# Design review: a minibinder against Rickettsia felis RF_0617

The target was the putative dioxygenase RF_0617 from Rickettsia felis, and the sequence used may represent one domain of it. The binding site lay mainly across a group of loops, approached by a 68-residue minibinder with two helices and a connecting loop.

Target sequence: MKKFIFCFLCLWTLNIFAASKTYPNKLNRCKITRNIFNDYEPKVFETTNNLLRKTGRLSKFYGERILIKGKILDQNCVPVADAKVYLWQVGSGGKYPYEPLKTRVDKRRFTSKSDSSFTGSGIATTNNKGEYYFISMLPYKSSRYLRSANIRIEHPSLTTLETRLDLSDKNMCDNECGEVNPILIEPQENMPSYCFDLVLQGTTLKRY

Starting binder sequence: DEERKIRIFRRIIGRFRRELKIAERMFRDYLESQITGDEIGFTLEEFLEYVRNIFRNAYEDLRDLFNQ

Computed backbone of the complex, before any changes:
């Protein structure tokens, strides 16, 4: 009788320890995203996440519409809410349609034309699930330049990340990079989505 | 692997078709601007470069697919 009670309690205790062990291991598995810096950011970012709709203009742009989306995570794979996400890229013509922040840049990479609704830059804020998205156009590709977008993520509790998104076909997704999909005016139109989960150094957990 | 390559091929052709439709809209807007005098956000040279890039990118993407 006493031996059976001790064995049952030991088995029950071992089950508790096994369950506890399972949960902590998931928090330590995210690889921090590598920094890749770019000197071509705008002097002033557009404040919306829709790069195809310049304020005060009709939506008139020439290029393939795309969705760029994903999650922002800390080094413990915890989703990061209220992170500010800055995006900047060339259009389908291969130029940045804004005034650059830095003066020592190749000015031929920029255009001052204001007739298009393409902004070339935008800002998103992550939701409670750490999700972000941008509506943009597929950037220019040549033998010299790959399709890419530049991104910077800022949060008060984390080290700022700046990197470059590879918009090649291998990074296309079928809505698997989160549940945030904007309803477009033309919902039947095929709009390629590109998915990037990005990991910042640090933790949003304040307690230890 | 064969199914993956077919999916990639469809994406390349699908993009090519969509970009051609965009080029058609650009040309239509250009013609309309000649009548109305409205400005458009591109020159004839920029339009021709866009069209050339559509074909170059499709060719390079197909070549890369066949070299996998």
């Amino acid at each position: 009788m006493k031996k059976f009670i001790f064995c049952f309690l030991c088995l029950w205790t071992l089950n508790i320890f096994a369950a506890s062990k399972t949960y902590p291991n998931k928090l330590n598995r995210c690889k921090i995203t590598r920094n890749i810096f770019n000197d071509y950011e705008p002097k002033v970012f557009e404040t919306t996440n829709n790069l195809l709709r310049k304020t005060g203009r009709l939506s008139k742009f020439y290029g393939e519409r795309i969705l760029i989306k994903g999650k922002i995570l800390d080094q413990n794979c915890v989703p990061v809410a209220d992170a500010k996400v800055y995006l900047w890229q060339v259009g389908s013509g291969g130029k940045y349609p804004y005034e650059p922040l830095k003066t020592r840049v190749d000015k031929r990479r920029f255009t001052s034309k204001s007739d298009s609704s393409f902004t070339g830059s935008g800002i998103a804020t992550t939701n409670n699930k750490g999700e972000y998205y941008f509506i943009s156009m597929l950037p220019y590709k040549s033998s010299r330049y790959l399709r890419s977008a530049n991104i910077r993520i800022e949060h008060p509790s984390l080290t700022t990340l700046e990197t470059r998104l590879d918009l090649s076909d291998k990074n296309m997704c079928d809505n698997e990079c989160g549940e945030v999909n904007p309803i477009l005016i033309e919902p039947q139109e095929n709009m390629p989505s590109y998915c990037f989960d990005l990991v910042l150094q640090g933790t949003t957990l304040k307690r230890y | 692997d064969e199914e993956r390559k077919i999916r990639i091929f469809r994406r390349i052709i699908g993009r090519f078709r969509r970009e051609l439709k965009i080029a058609e809209r650009m040309f239509r807007d250009y013609l309309e601007s000649q009548i109305t005098g409205d400005e458009i956000g591109f020159t004839l040279e920029e339009f021709l470069e866009y069209v050339r890039n559509i074909f170059r990118n499709a060719y390079e993407d197909l070549r890369d697919l066949f070299n996998q």

At the start, the binder's first helix ran from target Met172 and Asp169 past Glu64 to Tyr62. Its connecting loop also rested on target Tyr62, while its second helix met target Ser92, Tyr140 and Lys141.

All structures and outcomes came from comparing computed models of the interface, and none was measured. Each round made one or more changes to the parent sequence, meaning the best design up to that point.

## The first helix and the connecting loop

Round 1 incorporated R11N, E19Q, F27L and E39D, which together were predicted to boost affinity slightly. Binder Asn11 lay against target Met172, as the arginine had, and Gln19 removed a negative charge from beside target Glu64. Binder position 27 stayed out of contact, and position 39 remained an acid near target Asp115.

Elsewhere, binder Asn57 gained a hydrogen bond to the backbone of target Lys141, while binder Arg15 lost its salt bridge to target Glu64 and its hydrogen bond to Tyr194. Relief of charge repulsion may have helped, but this round could not assign credit. All four changes were carried forward.

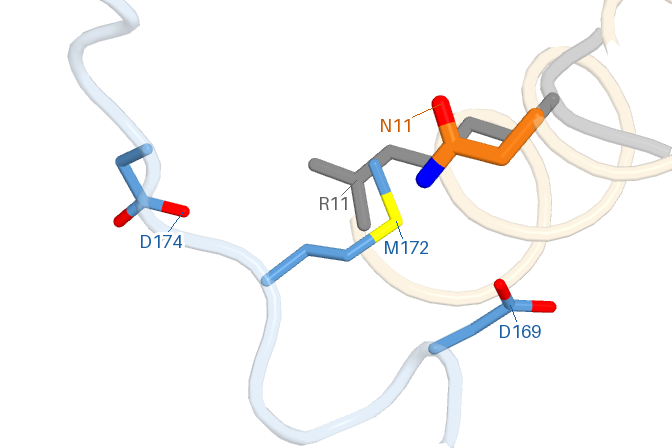
R11N near target Asp169, Met172 and Asp174, with the old side chain in gray, the new one in orange and target residues in blue. The close-ups each come from a single predicted structure, whose polar contacts are dashed; a bond that most other predictions lack is treated as absent in the text.

In round 2, L31E and I40V seemed to leave predicted affinity intact. Binder position 31 had no stable contact before or after, and Val40 only grazed target Tyr62 and Asp115, where isoleucine had grazed Tyr62. New contacts from binder Arg4 and Arg7 to the target's N-terminus brought no net benefit, and the parent sequence stood.

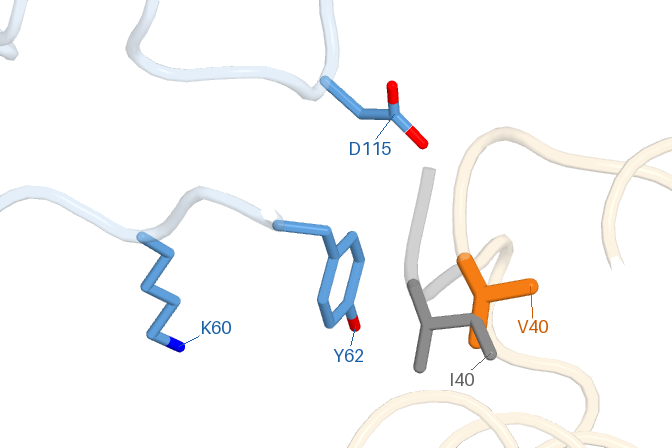
I40V with target Lys60, Tyr62 and Asp115.

The I6R variant of round 3 was predicted to associate more readily than the parent sequence. Neither side chain at this first-helix position held a contact with the target. Binder Asp61 no longer sat near the like charge of target Asp169, though binder Asn57 lost its hydrogen bond to the target Lys141 backbone. These distant shifts did not clearly explain the gain. I6R was kept.

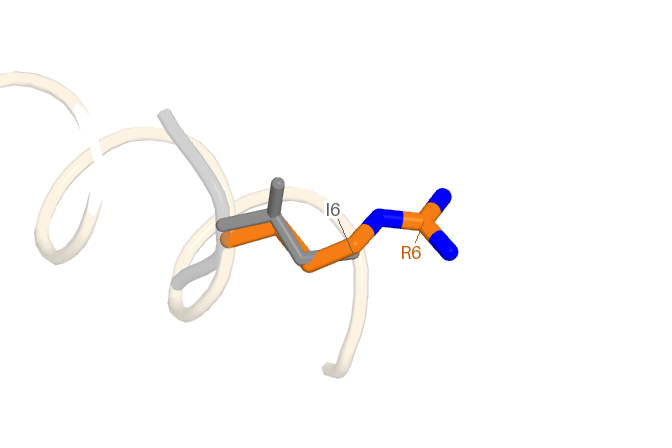
I6R, with no target residue close enough to be drawn.

With N11R, Q19E, D39E and T43S in round 4, the binder was expected to grip the target slightly worse. Binder Arg11 formed a salt bridge with target Asp169, and binder Arg15 recovered the bonds lost in round 1. However, binder Glu19 again faced the like charge of target Glu64, binder Arg18 and Ile22 stopped packing against that glutamate, and binder Tyr50 came off target Ser92. The two altered loop residues made little or no contact. No single change could be blamed, and none was kept.

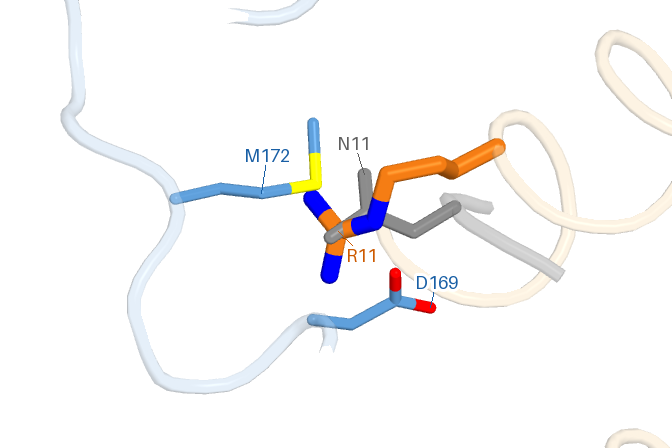
N11R beside target Asp169 and Met172.

Incorporating R4E and R6E in round 5 was predicted to boost affinity. Neither arginine had held a contact; afterwards, binder Glu4 brushed target Lys170, while Glu6 remained free. Nearby, binder Arg7 gained hydrogen bonds to the backbone of target Lys170 and Met172, and binder Ile8 settled against Lys170. These contacts formed an N-terminal anchor for the helix, while binder Ile22 and Arg25 stopped packing against target Tyr62.

Replacing positive charges with negative ones plausibly let this arginine-rich end of the helix approach the target lysine. Both changes entered the parent sequence.

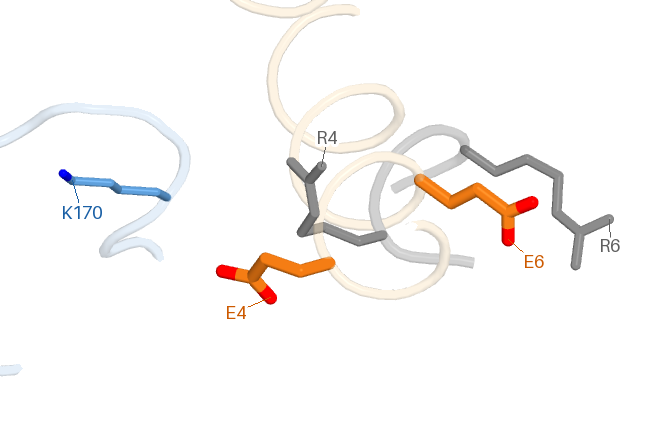
R4E and R6E, shown with target Lys170.

In round 6, L44F appeared to leave computed affinity where it was. Neither leucine nor phenylalanine at this second-helix position engaged the target. Binder Glu3 picked up contacts with target Met1 and Lys3, but reaching the target's N-terminus again brought no evident benefit. The change was set aside.

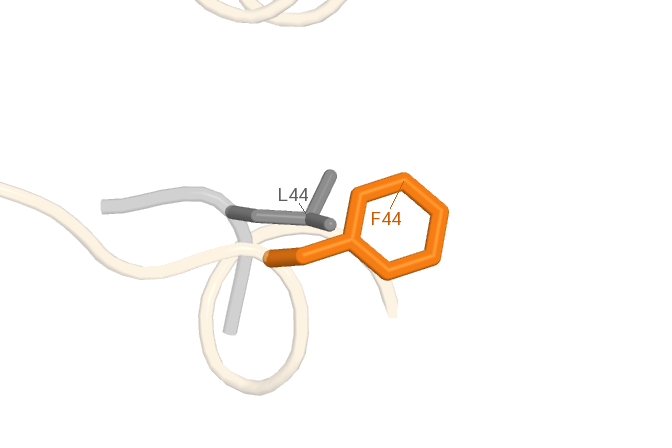
L44F, with no target residue near enough to show.

## The face around target Glu64 and Arg147

Round 7's I22K variant was predicted to associate less readily than the parent sequence. In the first helix, binder Ile22 had rested on target Gly63 and Glu64. Lysine stayed against Gly63 and hydrogen-bonded to its backbone, but lost the Glu64 packing and formed no salt bridge with it. A branched hydrophobic side chain probably covered this stretch of loop better than a flexible, charged one, and Ile22 stayed.

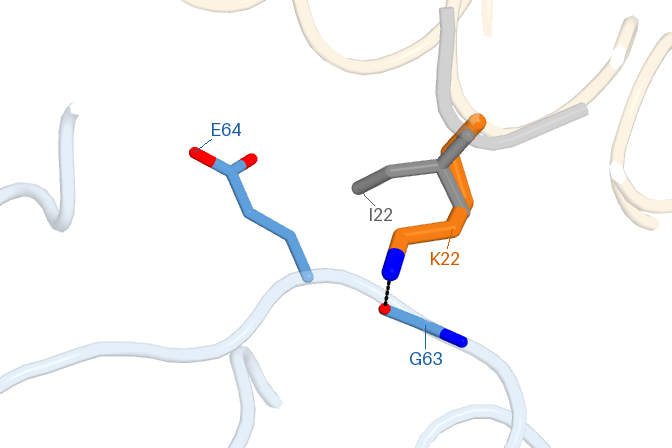
I22K beside target Gly63 and Glu64.

With Q19E, L44F, F47L and F55Y in round 8, the binder's modelled grip worsened. Binder Gln19 had lightly touched target Glu64 and Leu138, whereas Glu19 put a like charge next to Glu64. The three second-helix positions made no lasting contact in either form, and binder Lys21 gained a salt bridge to target Glu189. Repulsion at position 19 would fit rounds 1 and 4 too, but it was never tested alone, and the other changes could have disturbed the binder's own packing. The set was dropped.

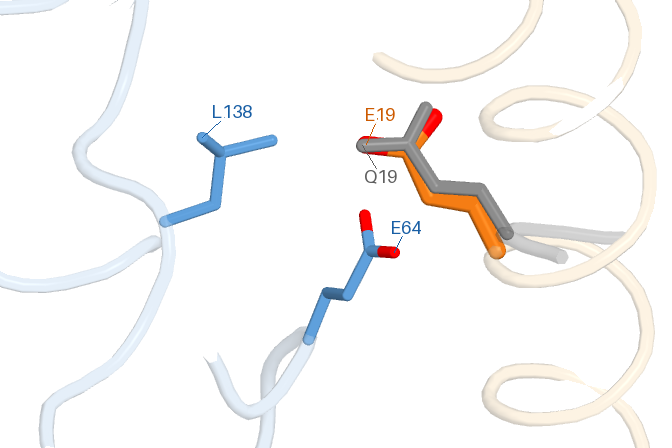
Q19E with target Glu64 and Leu138.

Incorporating N57E in round 9 was predicted to reduce affinity. On the second helix, binder Glu57 kept the asparagine's packing against target Lys141 and added a salt bridge to target Arg147, so the contacts alone did not explain the loss. One possibility is that stripping water from the carboxylate cost more than the bridge returned. Asn57 was retained.

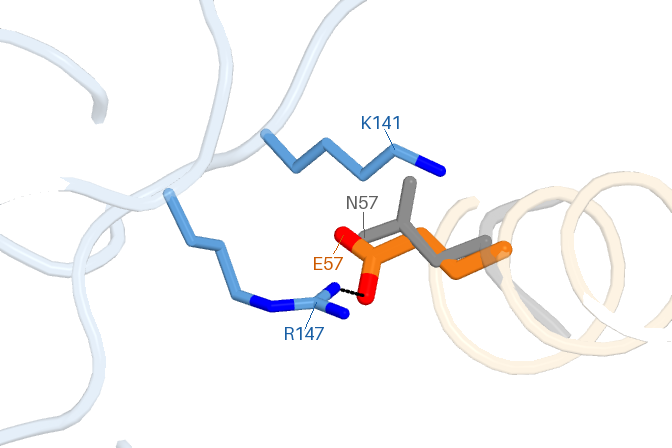
N57E with target Lys141 and Arg147.

In round 10, R18M seemed to diminish predicted affinity sharply. From the first helix, binder Arg18 had lain against target Glu64 and Pro192 and formed a salt bridge with Glu64. Methionine touched target Glu64, Gln188 and Glu189 but could not pair with a charge. The N-terminal anchor also disappeared as binder Ile22 and Arg25 returned to target Tyr62, suggesting that the arginine helped position the whole helix. The parent sequence stood.

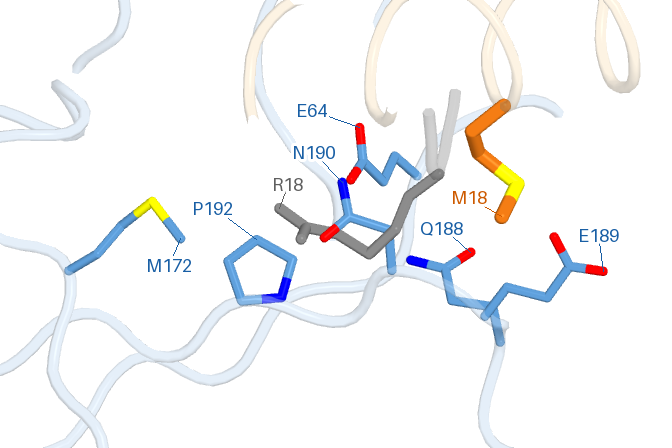
R18M among target Glu64, Met172, Gln188, Glu189, Asn190 and Pro192.

## The target's Asp169 loop and the interface rim

The round 11 variant, carrying N11L, I40P, E49D and A58T, was expected to associate less readily than the parent sequence. By this stage binder Asn11 was hydrogen-bonded to the backbone of target Asp169 and nestled against Asp169 and Met172. Leucine kept only the Met172 contact, and the anchor was lost as binder Arg7 paired with target Asp174.

Binder Pro40 newly grazed target Lys60, binder Asp49 lost the glutamate's faint contact with target Tyr140, and position 58 stayed clear of the target. The contacts pointed toward position 11 without isolating it, and nothing was carried forward.

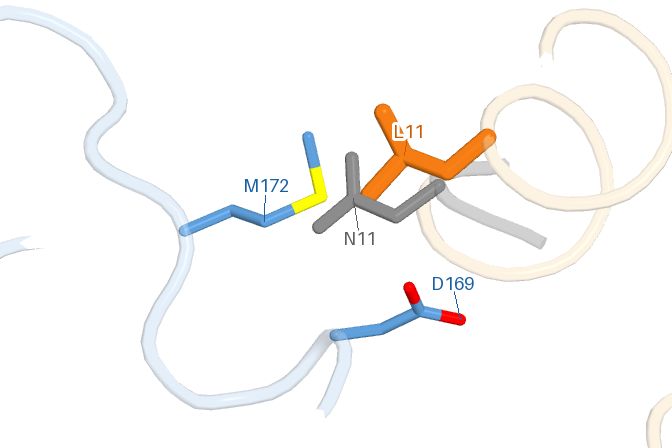
N11L next to target Asp169 and Met172.

With N11V alone in round 12, the binder was predicted to grip the target worse. Valine preserved the packing against target Asp169 and Met172, but its side chain could not make the backbone hydrogen bond. The anchor went too, and added packing of binder Ile22, Arg25 and Asp29 against target Tyr62 evidently did not compensate. Asn11 stayed.

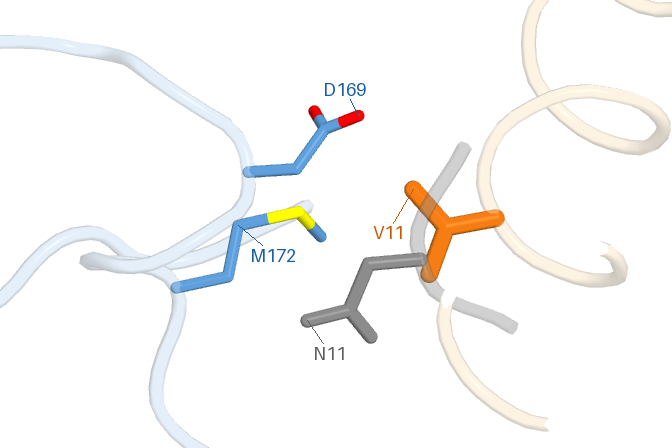
N11V next to target Asp169 and Met172.

Incorporating D1S, I40V, F47L and A58F in round 13 was not predicted to alter affinity appreciably. Binder Val40, in the connecting loop, skimmed target Lys60 and Tyr62 where isoleucine had made no stable contact, and the other three positions remained off the interface. Binder Arg25 and Asp29 gained packing against target Tyr62, and binder Asn57 bonded to the target Lys141 backbone, without a net gain. The parent sequence was unchanged.

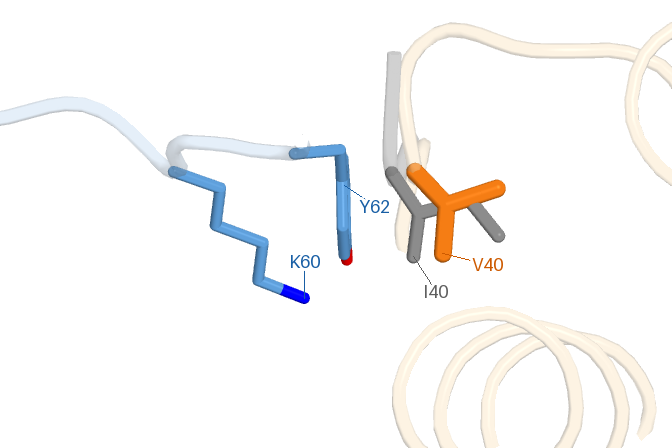
I40V with target Lys60 and Tyr62, the old binder laid onto the new pose.

In round 14, N11L by itself appeared to diminish computed affinity. Like valine, leucine lay against target Asp169 and Met172 but gave up the hydrogen bond to the Asp169 backbone, and the anchor was again lost. This change was therefore enough to cause a decline like that of round 11, and hydrophobic contact seemed a poor substitute for the asparagine's amide. It was not kept.

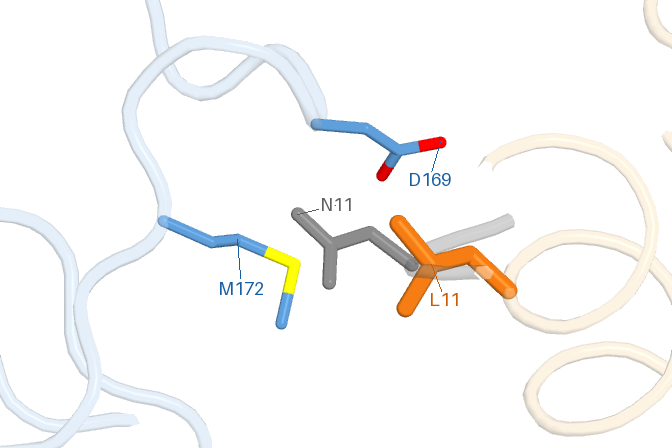
N11L, shown with target Asp169 and Met172.

## The target loops bearing Lys141, Lys170 and Tyr62

Round 15's R56E variant was predicted to associate more readily than the parent sequence. On the second helix, binder Arg56 had hydrogen-bonded to target Tyr140 and the backbone of Lys141, whereas Glu56 held no contact. Binder Asn53 and Asn57 now bonded to that backbone instead, and binder Asp61 lost a salt bridge to target Arg147.

Removing a long, positive side chain near target Lys141 may have let the shorter amides reach the loop, while also improving the local charge balance. R56E joined the parent sequence.

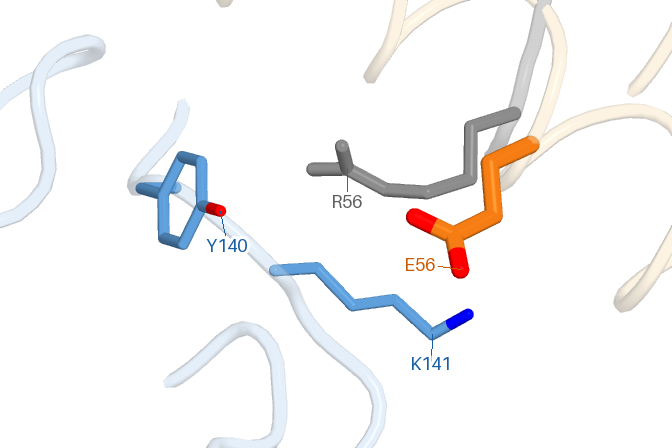
R56E with target Tyr140 and Lys141.

With N11R in round 16, the binder's predicted grip was far worse. Arginine still lay against target Asp169 and Met172, but traded the backbone hydrogen bond for a salt bridge to Asp169. The anchor was lost, and binder Ile22 and Arg25 returned to target Tyr62. Together with valine and leucine, this suggested that position 11 needed a compact hydrogen-bonding group. The milder decline in round 4 came alongside other changes and before there was an anchor to lose. Asn11 was retained.

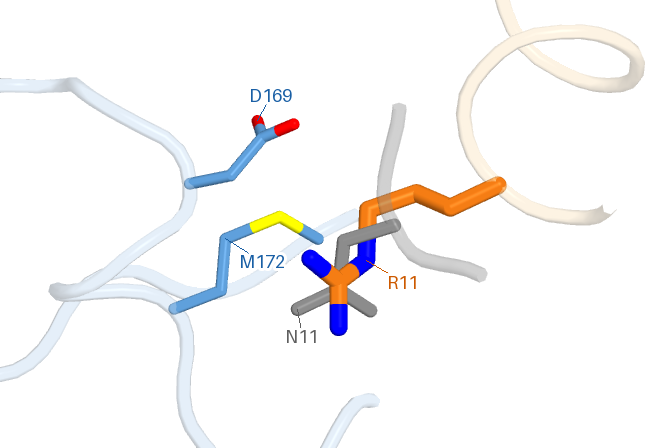
N11R, shown with target Asp169 and Met172.

Incorporating I8W and N57D in round 17 was predicted to reduce affinity greatly. In the parent sequence, binder Ile8 had rested on target Lys170, and binder Asn57 had packed against target Lys141 and bonded to its backbone. The variant could not be placed reliably on the target, so its contacts were unknown. A bulky tryptophan might have crowded the anchor, and aspartate lacks the amide's hydrogen-bond donor, but their effects could not be separated. Both were dropped.

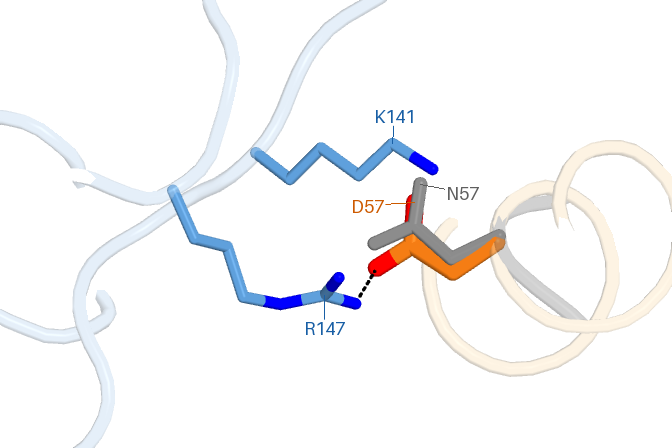
N57D with target Lys141 and Arg147.

In round 18, Y50F seemed to diminish modelled affinity. From the second helix, binder Tyr50 had fitted against target Tyr62, Gly63 and Ser92, whereas phenylalanine only grazed Tyr62 and Ser92. Binder Glu49 also lost its hydrogen bond to target Tyr140, and binder Arg15 came off target Arg147. The hydroxyl probably helped seat the ring, although no hydrogen bond was identified for it. Tyr50 stayed.

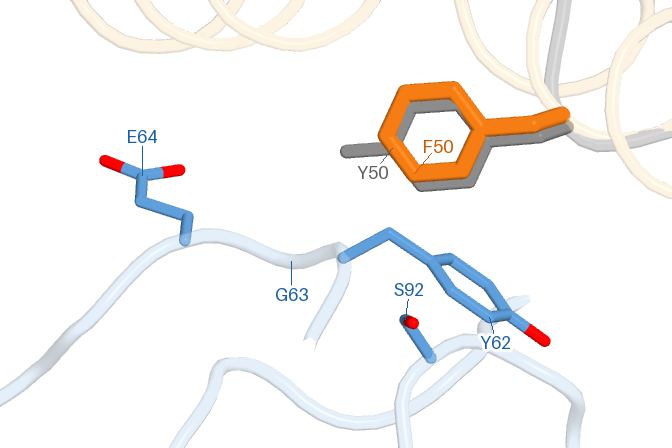
Y50F among target Tyr62, Gly63, Glu64 and Ser92.

The E4R variant of round 19 was predicted to associate far less readily than the parent sequence. Binder Glu4 had only brushed target Lys170, yet with arginine both that contact and the anchor vanished. This reversal isolated one part of round 5 and supported the inference that charge near Lys170 mattered even without a salt bridge. Glu4 was retained.

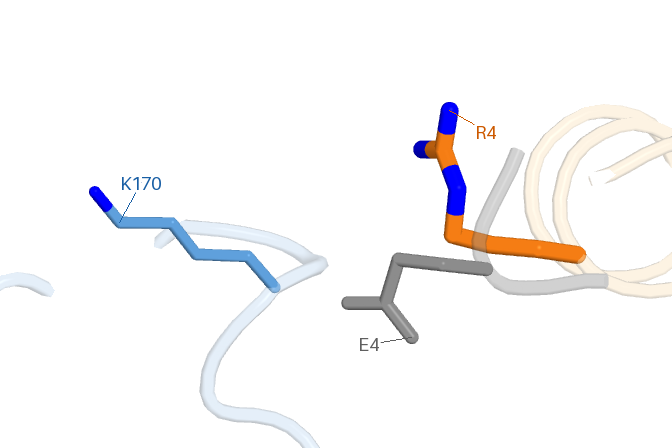
E4R with target Lys170.

## The interface as a whole

The best design was the one from round 15, with a confidently modelled interface and far better predicted binding than the start. It differed from the starting binder by R4E, I6E, R11N, E19Q, F27L, E39D and R56E.

Final binder sequence: DEEEKERIFRNIIGRFRRQLKIAERMLRDYLESQITGDDIGFTLEEFLEYVRNIFENAYEDLRDLFNQ

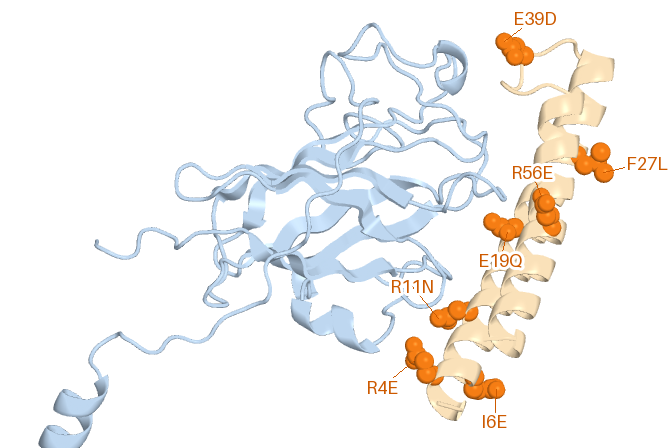
The whole final complex, with the target in pale blue, the binder in pale orange and side chains that differ from the start as orange spheres.

Along the target's Asp169 to Met172 loop, the predictions favored glutamate at binder position 4 and a small amide, asparagine, at 11. These appeared to support the anchor made by binder Arg7 and Ile8. Every variant seen to lose that anchor fared worse, even when it gained packing against target Tyr62. At target Gly63 and Glu64, the predictions favored a salt-bridging arginine at binder position 18, a hydrophobic isoleucine at 22 and, less certainly, a neutral residue at 19.

On the binder's second helix, they favored tyrosine at 50, asparagine at 57 and glutamate over arginine at 56, with Asn53 and Asn57 bonding to the target Lys141 backbone. Binder Met26 and Phe42 covered target Tyr62, and salt bridges joined binder Arg15 to target Asp169, binder Glu46 to target Lys113, and binder Glu60 and Asp61 to target Lys141, although these binder positions were never varied.

The predictions argued against arginine at binder positions 4, 11 and 56, hydrophobic replacements at 11 and 18, lysine at 22, phenylalanine at 50 and an acid at 57. A new salt bridge was no guarantee of improvement. Overall, they favored hydrogen bonds to the backbone of the target's loops, with acidic side chains at the rim near its lysines.